Side-chain swaps in a minibinder for a CopG-like protein

The target was a bacterial CopG-like ribbon-helix-helix domain-containing protein.

Target sequence: MRLDQEGLSEMSVRITIDLPEALIERLESAAQSQRRSVADVVREFVIDNWKLRPRLPDDVEAELAALPSLSDETLWLLACNTLTTEEQQHLSYLNREAKERALTEEENKQLDALLDKYDRMMVRRAQAALILKNRGHDLSDPSVLRAQ

Starting binder sequence: SELPVRLIRVRVTRLDLFVFELELTVEDEDGREYVLTTEVDVSKSNRPFSPVTVREEVDGREIVLNIGVEVLPGGYAVVEYDGTLFVAEIEEQ

Co-folded model of the target and the binder:
């Protein structure tokens, strides 16, 4: 039902912020010229300029910040690095079991740890690949980024 | 029953601020290609990238792809499938 789908949408959250008076005057002028509320102008600006990538934990951000200093050879190794075969098999098993039953507390801890490890590795791989591309490497053939 | 395939090409088009269309070209064991299309809203994931499961039925068999999608600065997306990364330039409508 259409109403059920709309009721399942993410909730919006109200926040209150202080802005410099000169900026408020500029926002009010822009809103007036567009016949919009100041809130709508601000909301659109934030949405238009928000980073698409969610904020990462500080330790992950520090790891990513260090990648531009690495050699191409090291970046290629990082871009191809992923979970071991055993880790991947365990992750697949836990995901499959979760579809058929409730996982135990221990199994949920294992699943969370594997997902966190996978997520951290994937962020490193993606960033390494982007740096290599920015350095002029051709990544149009995905076989060069195949996990080992 | 499942139809084994491998992902060979990814094309990513922006539909909205956080919404992207993925065009996924897969190949079966006989070399036949199939094109699967899905949408992903990357704002709905709390993880650094969006997990997506794509399903398509072909001749009574099912194609299932489990991928991860990460949108990066500079107009690129990375799609991960079975350990391989696909780097795609995001096309604008």
């Amino acid at each position: 039902m259409r109403l059920d789908q709309e009721g399942l949408s993410e909730m919006s959250v109200r926040i209150t912020i202080d802005l410099p008076e000169a900026l408020i005057e500029r926002l009010e002028s822009a809103a007036q010229s567009q016949r919009r509320s100041v809130a709508d102008v601000v909301r659109e600006f934030v949405i238009d300029n928000w980073k698409l990538r969610p904020r990462l934990p500080d330790d992950v951000e520090a790891e990513l910040a260090a990648l531009p200093s690495l050699s191409d050879e090291t970046l290629w190794l990082l871009a191809c690095n992923t979970l071991t075969t055993e880790e991947q098999q365990h992750l697949s098993y836990l995901n499959r079991e979760a579809k058929e039953r409730a996982l135990t507390e221990e199994e949920n801890k294992q699943l969370d740890a594997l997902l966190d490890k996978y997520d951290r590795m994937m962020v490193r791989r993606a960033q390494a690949a982007l740096i290599l591309k920015n350095r002029g490497h051709d990544l149009s053939d995905p076989s060069v980024l195949r996990a080992q | 029953s499942e139809l084994p395939v491998r992902l060979i090409r990814v094309r990513v088009t922006r539909l909205d601020l956080f919404v992207f269309e993925l065009e996924l070209t897969v190949e079966d064991e006989d070399g036949r290609e199939y094109v699967l299309t899905t949408e992903v809203d990357v704002s709905k994931s709390n993880r650094p990238f969006s997990p997506v499961t794509v399903r398509e039925e072909v001749d009574g068999r099912e194609i299932v792809l489990n991928i991860g999608v990460e949108v990066l600065p500079g107009g690129y997306a990375v799609v991960e499938y079975d350990g391989t990364l696909f780097v795609a330039e995001i096309e604008e409508q």

All structures and all effects of sequence changes described here were computed, not measured.

Round 1 made the swaps R47→T/E70→I/T84→Q in the starting binder, the first reference. Loop residue R47 had formed a salt bridge with target D119, and strand residue E70 another with target R53, while T84 lay against target P142 and hydrogen-bonded to R146. The combination was predicted to weaken binding greatly and was dropped. No reliable binding arrangement emerged. Removing both charge pairs was a plausible cause, though no single swap could be blamed.

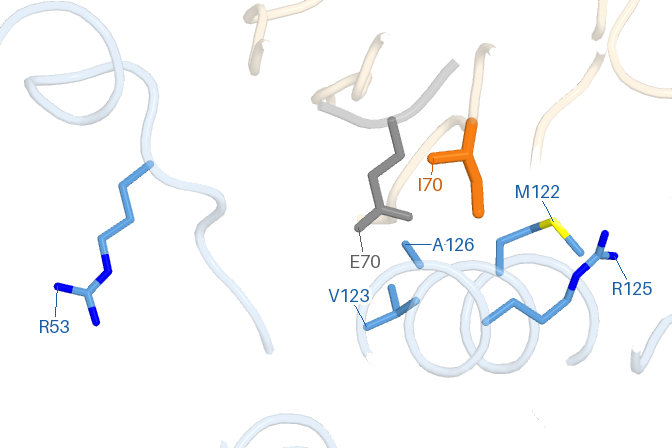
Binder E70→I is shown with target R53, M122, V123, R125 and A126, with the old side chain gray, the new one orange and target residues blue. Dashes in these pictures mark polar contacts in a single prediction; the description keeps to bonds found in a majority of the models.

Round 2 tried F20→Y at a binder strand position with no consistent target contact. Predicted binding was essentially unchanged, so the reference stood. The tyrosine also failed to engage the target, and although binder P48 picked up target L56, the added hydroxyl apparently had nothing to do.

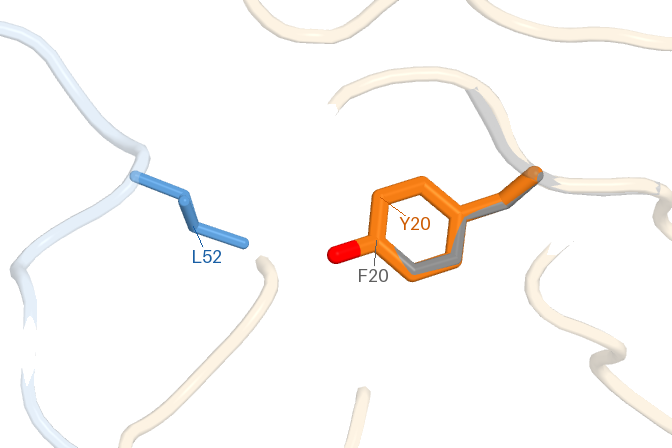
Binder F20→Y is shown near target L52, with the old binder superimposed on the new pose.

Round 3 introduced G83→N on an interface strand, where the glycine's backbone had hydrogen-bonded to target R125 and A147. The swap was computed to be favorable and entered the reference. Asparagine kept those bonds and added one to target Q88. Nearby, binder D82 paired with target R146 and binder T84 bonded to the backbone of target P142, while binder L85 lost target M122. The amide probably helped by reaching a polar partner that glycine could not.

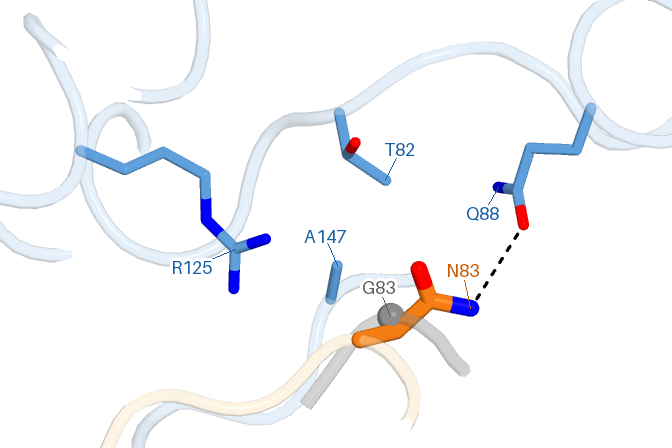
Binder G83→N is shown with target T82, Q88, R125 and A147.

Round 4 combined Y76→F/E80→D/E92→R. On one binder strand, Y76 had rested on target L130 and K133, and E80 had hydrogen-bonded to target Y118 and touched M122. Loop residue E92 had no lasting contact. Together the swaps were predicted to strengthen binding, and all were carried forward. Yet F76 only grazed target L130, and neither D80 nor R92 held a contact. The binder shifted, bringing its F49 onto target V123, its V79 onto M122 and its P73 backbone into a hydrogen bond with Q127. Binder V78 and D82 lost their partners. The benefit may have come from this reseating, with no one swap identifiable as the cause.

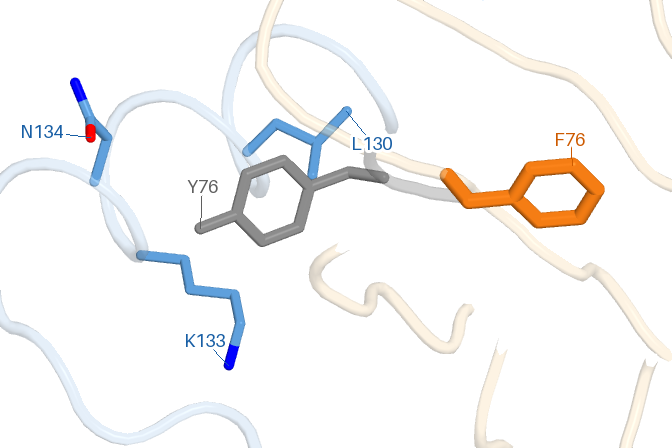
Binder Y76→F is shown with target L130, K133 and N134.

Round 5 tested P48→H/E70→Y. The binder's loop proline had sat against target L56, D119 and V123, whereas E70 no longer had a stable partner. The pair was computed to be unfavorable and was discarded. Histidine kept the proline's neighbors and added target P57, and tyrosine reached target M122 and V123. However, the binder moved, its F49 left those same two residues, and its N83 lost the bond to target Q88. The larger rings may have displaced better contacts than they made.

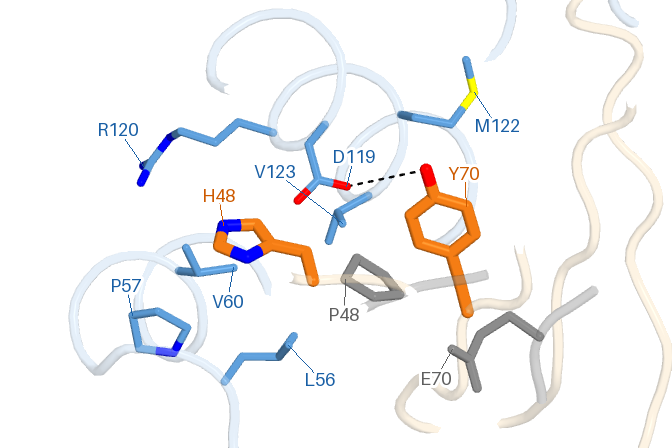
Binder P48→H/E70→Y is shown with target L56, P57, D119, M122 and V123.

In round 6 the swaps were D16→E/P48→F/G75→M. Binder D16 had no regular contact, P48 lay among target L56, D119 and V123, and G75 just brushed target L130. A large weakening of binding was predicted, leaving the reference in place. The variant had no dependable pose. Replacing proline and glycine with bulky residues could have caused crowding or altered the backbone, but that remained a guess.

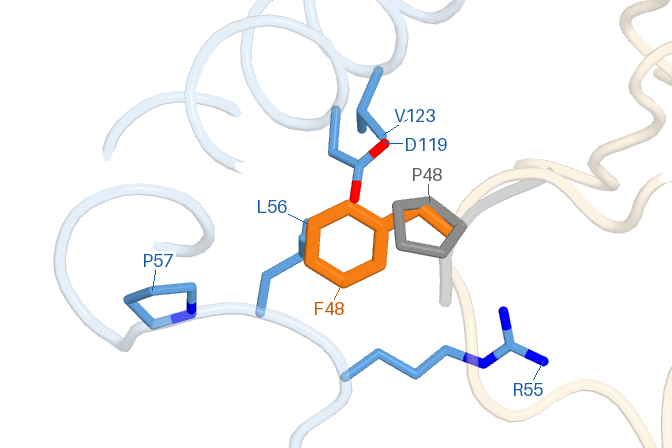
Binder P48→F is shown with target L56, P57, D119 and V123, with the variant superimposed on the earlier design's pose.

Round 7 brought F18→L/R47→Y/V87→D. Binder F18 had touched target N49, R47 had paired with target D119, and strand residue V87 had nestled against target A129, L130 and L139. This set was computed to be strongly unfavorable and was not kept. Again no trustworthy complex appeared. As in round 1, the arginine needed for the D119 salt bridge was gone. Aspartate also put a charge where the target offered nonpolar side chains, so either swap could have been costly.

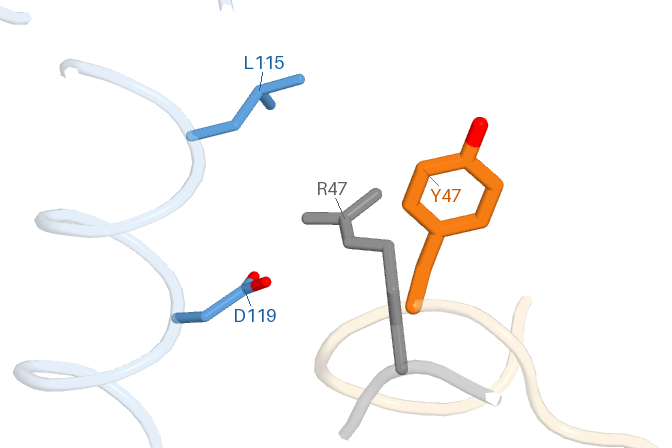
Binder R47→Y is shown with target L115 and D119, with the variant superimposed on the earlier design's pose.

Round 8 paired L15→D/P48→A. Binder strand residue L15 had no persistent contact, and P48 still met target L56, D119 and V123. Binding was predicted to weaken sharply, and the reference was retained. D15 found no partner, while A48 touched target R53 and bonded through its backbone to D119. In the shifted pose binder R47 gained target L115 and D116, but binder P73, V79 and N83 lost their links to target Q127, M122 and Y118, respectively. Since both larger and smaller replacements had fared poorly, proline's rigid ring may have mattered, although each came with other swaps.

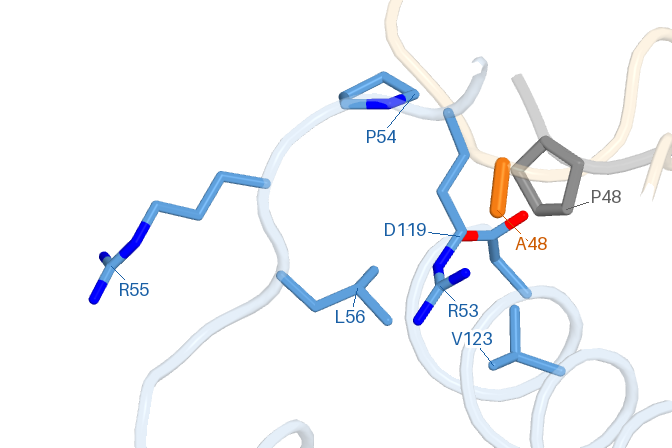
Binder P48→A is shown with target R53, P54, L56, D119 and V123.

Round 9 applied F18→Y/L85→N/A88→R. Binder F18 had contacted target N49, L85 had fitted against target R125, A126 and L145, and A88 had skimmed target L130 and K133. The result was computed to be highly unfavorable, and the swaps were set aside. Y18 bonded to the backbone of target L52 and lay along L52, R53 and P54, but N85 made only glancing contacts and R88 none that lasted. The binder slid, and its N83 lost the bonds to target Q88 and Y118. A polar amide was probably a poor substitute for leucine in that largely hydrophobic site.

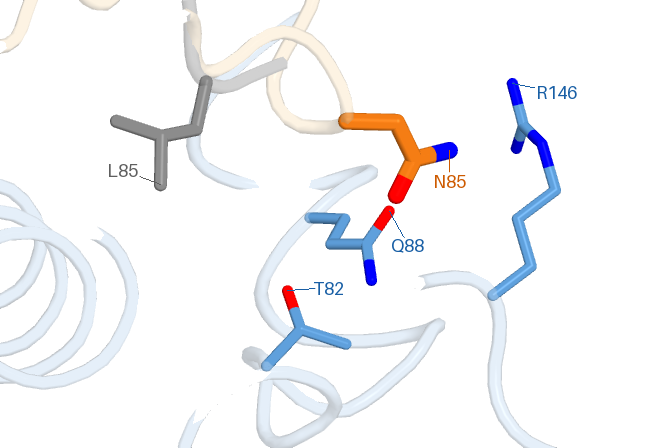
Binder L85→N is shown with target T82, Q88 and R146, with the old binder superimposed on the new pose.

Round 10 changed one binder strand with N83→D/T84→V/F86→H. N83 had hydrogen-bonded to target Q88 and Y118, and through its backbone to R125. T84 and F86 both leaned on target P142. The trio was predicted to weaken binding substantially and was rejected. V84 and H86 still met P142, but D83 retained only the Q88 bond. The pose moved, undoing the contacts that binder F49, P73 and V79 had gained in round 4. Unlike asparagine, a charged aspartate side chain cannot donate hydrogen bonds, which may have contributed.

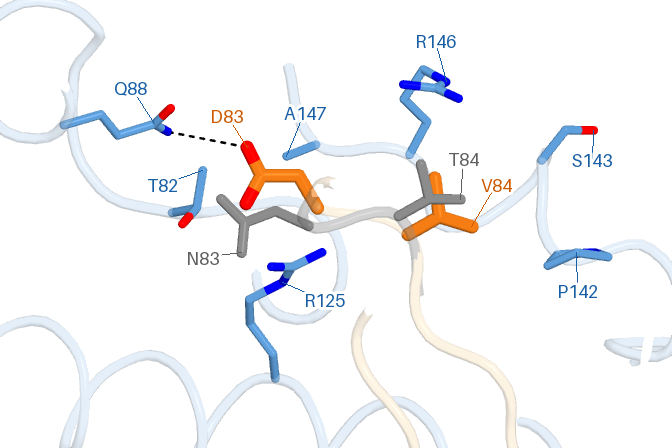
Binder N83→D/T84→V is shown with target Q88, R125, P142, R146 and A147.

Round 11 tried R9→G/E70→L at two binder strand positions, neither in steady contact with the target. The swaps were computed to be favorable, and both joined the reference. G9 stayed out of the interface, while L70 settled on target V123. Binder F18 and V42 also gained target P54, and binder V71 gained target R53. Leucine plausibly suited the nonpolar valine better than glutamate did, though R9→G could also have contributed. Hydrophobicity here was no guarantee, since isoleucine and tyrosine had appeared in unfavorable combinations.

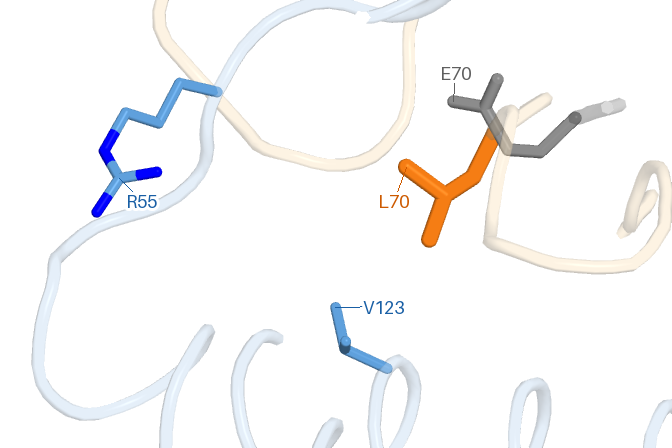
Binder E70→L is shown with target R55 and V123.

Round 12 made the single swap L17→Y in a binder loop, where leucine had rested on target L52. It was predicted to leave binding about the same, and leucine stayed. Tyrosine made only faint contact with L52, suggesting that close packing here contributed little.

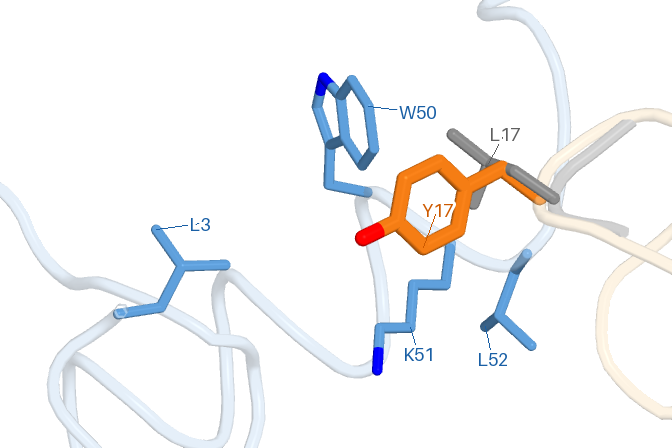
Binder L17→Y is shown with target L3, W50, K51 and L52.

Round 13 examined F49→A. This binder loop residue had covered target M122 and V123. The swap was predicted to weaken binding, so phenylalanine remained. Alanine still touched M122 but no longer reached V123. Binder L70 picked up M122, while binder N83 lost its packing against target Y118. Because the swap came alone, it gave direct evidence for the ring's value, probably as cover for this hydrophobic helix face.

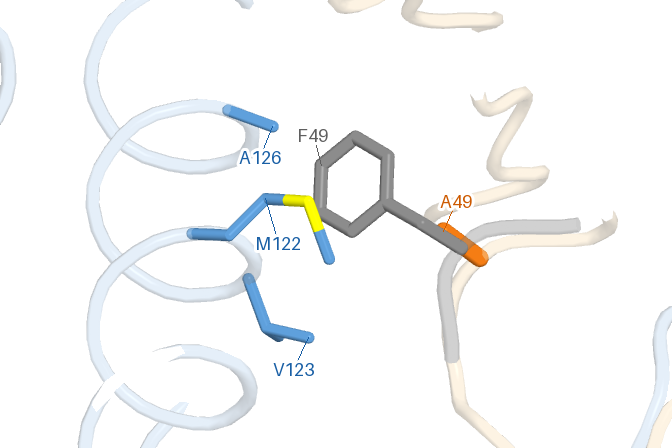
Binder F49→A is shown with target M122, V123 and A126.

Round 14 combined V79→L/R92→Y. Binder strand residue V79 had touched target M122, and R92 had no stable contact. The pair was computed to be roughly neutral and was not adopted. L79 reached target Y118 as well as M122, and Y92 met target R43. The contacts did not explain why this extra packing brought no gain.

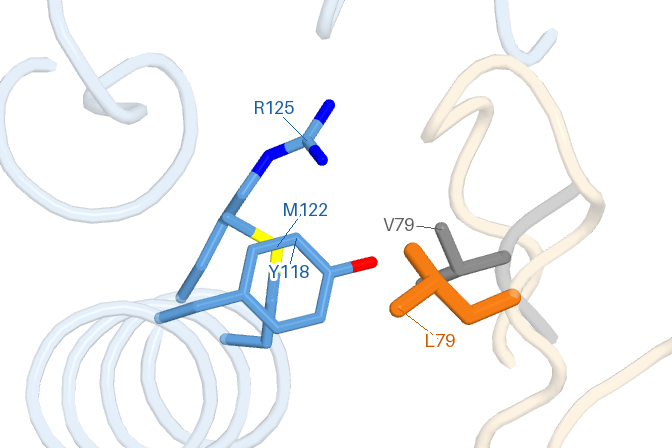
Binder V79→L is shown with target Y118, M122 and R125.

Round 15 introduced F76→V/V87→Q/Q93→S. Binder F76 had lightly touched target L130, V87 had sat against target A129, L130 and L139, and the terminal Q93 had no partner. Predicted binding weakened greatly, and the reference held. The new residues kept the same neighbors, but binder P48 lost target L56, binder F49 lost V123, and binder N83 lost its bond to Q88. Glutamine, like aspartate earlier, may have been too polar for position 87, although shrinking F76 could also have mattered.

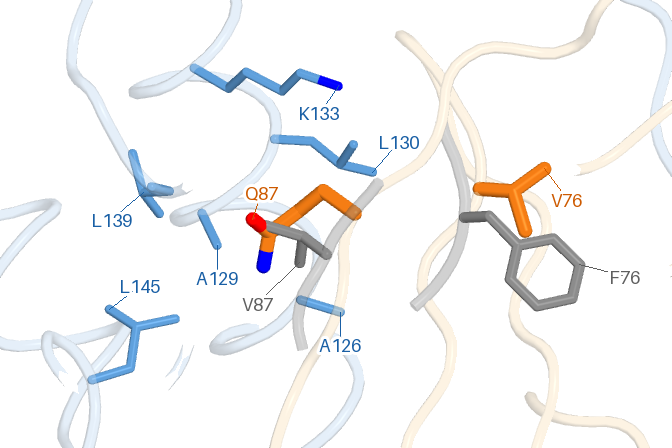
Binder F76→V/V87→Q is shown with target A126, A129, L130, K133, L139 and L145.

The best design overall came from round 11 and carried R9→G/E70→L/Y76→F/E80→D/G83→N/E92→R. It was predicted to bind far more strongly than the starting binder, with a confidently modelled interface.

Final binder sequence: SELPVRLIGVRVTRLDLFVFELELTVEDEDGREYVLTTEVDVSKSNRPFSPVTVREEVDGREIVLNIGVLVLPGGFAVVDYDNTLFVAEIERQ

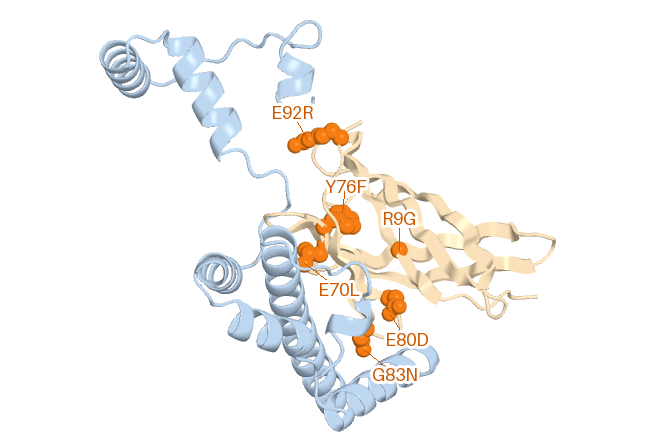
The whole final complex is shown with the target pale blue, the binder pale orange and side chains that differ from the start as orange spheres.

For this target, the predictions favored nonpolar cover along the helix running through M122, V123, A126, A129 and L130. The binder supplied it with an aromatic ring at 49, leucines at 70, 72 and 85, and valines at 79 and 87, with L85 and V87 also reaching target L145 and L139. Beside this patch, the predictions favored a neutral amide at binder 83 for target Q88 and Y118, arginine at 47 for target D119, and proline at 48. At the edges, binder F18, V42, V71 and P73 met the target's L52 to P54 loop, and binder T84 and F86 met target P142.

Single swaps directly supported only N83 and F49, so the other preferences were less certain. The predictions argued against shrinking binder F49 and, more tentatively, against replacing R47 or P48, charging position 83, or making 85 or 87 polar. Added contacts elsewhere did not compensate when the binder slipped from its central hydrophobic patch or lost the hydrogen bonds at N83.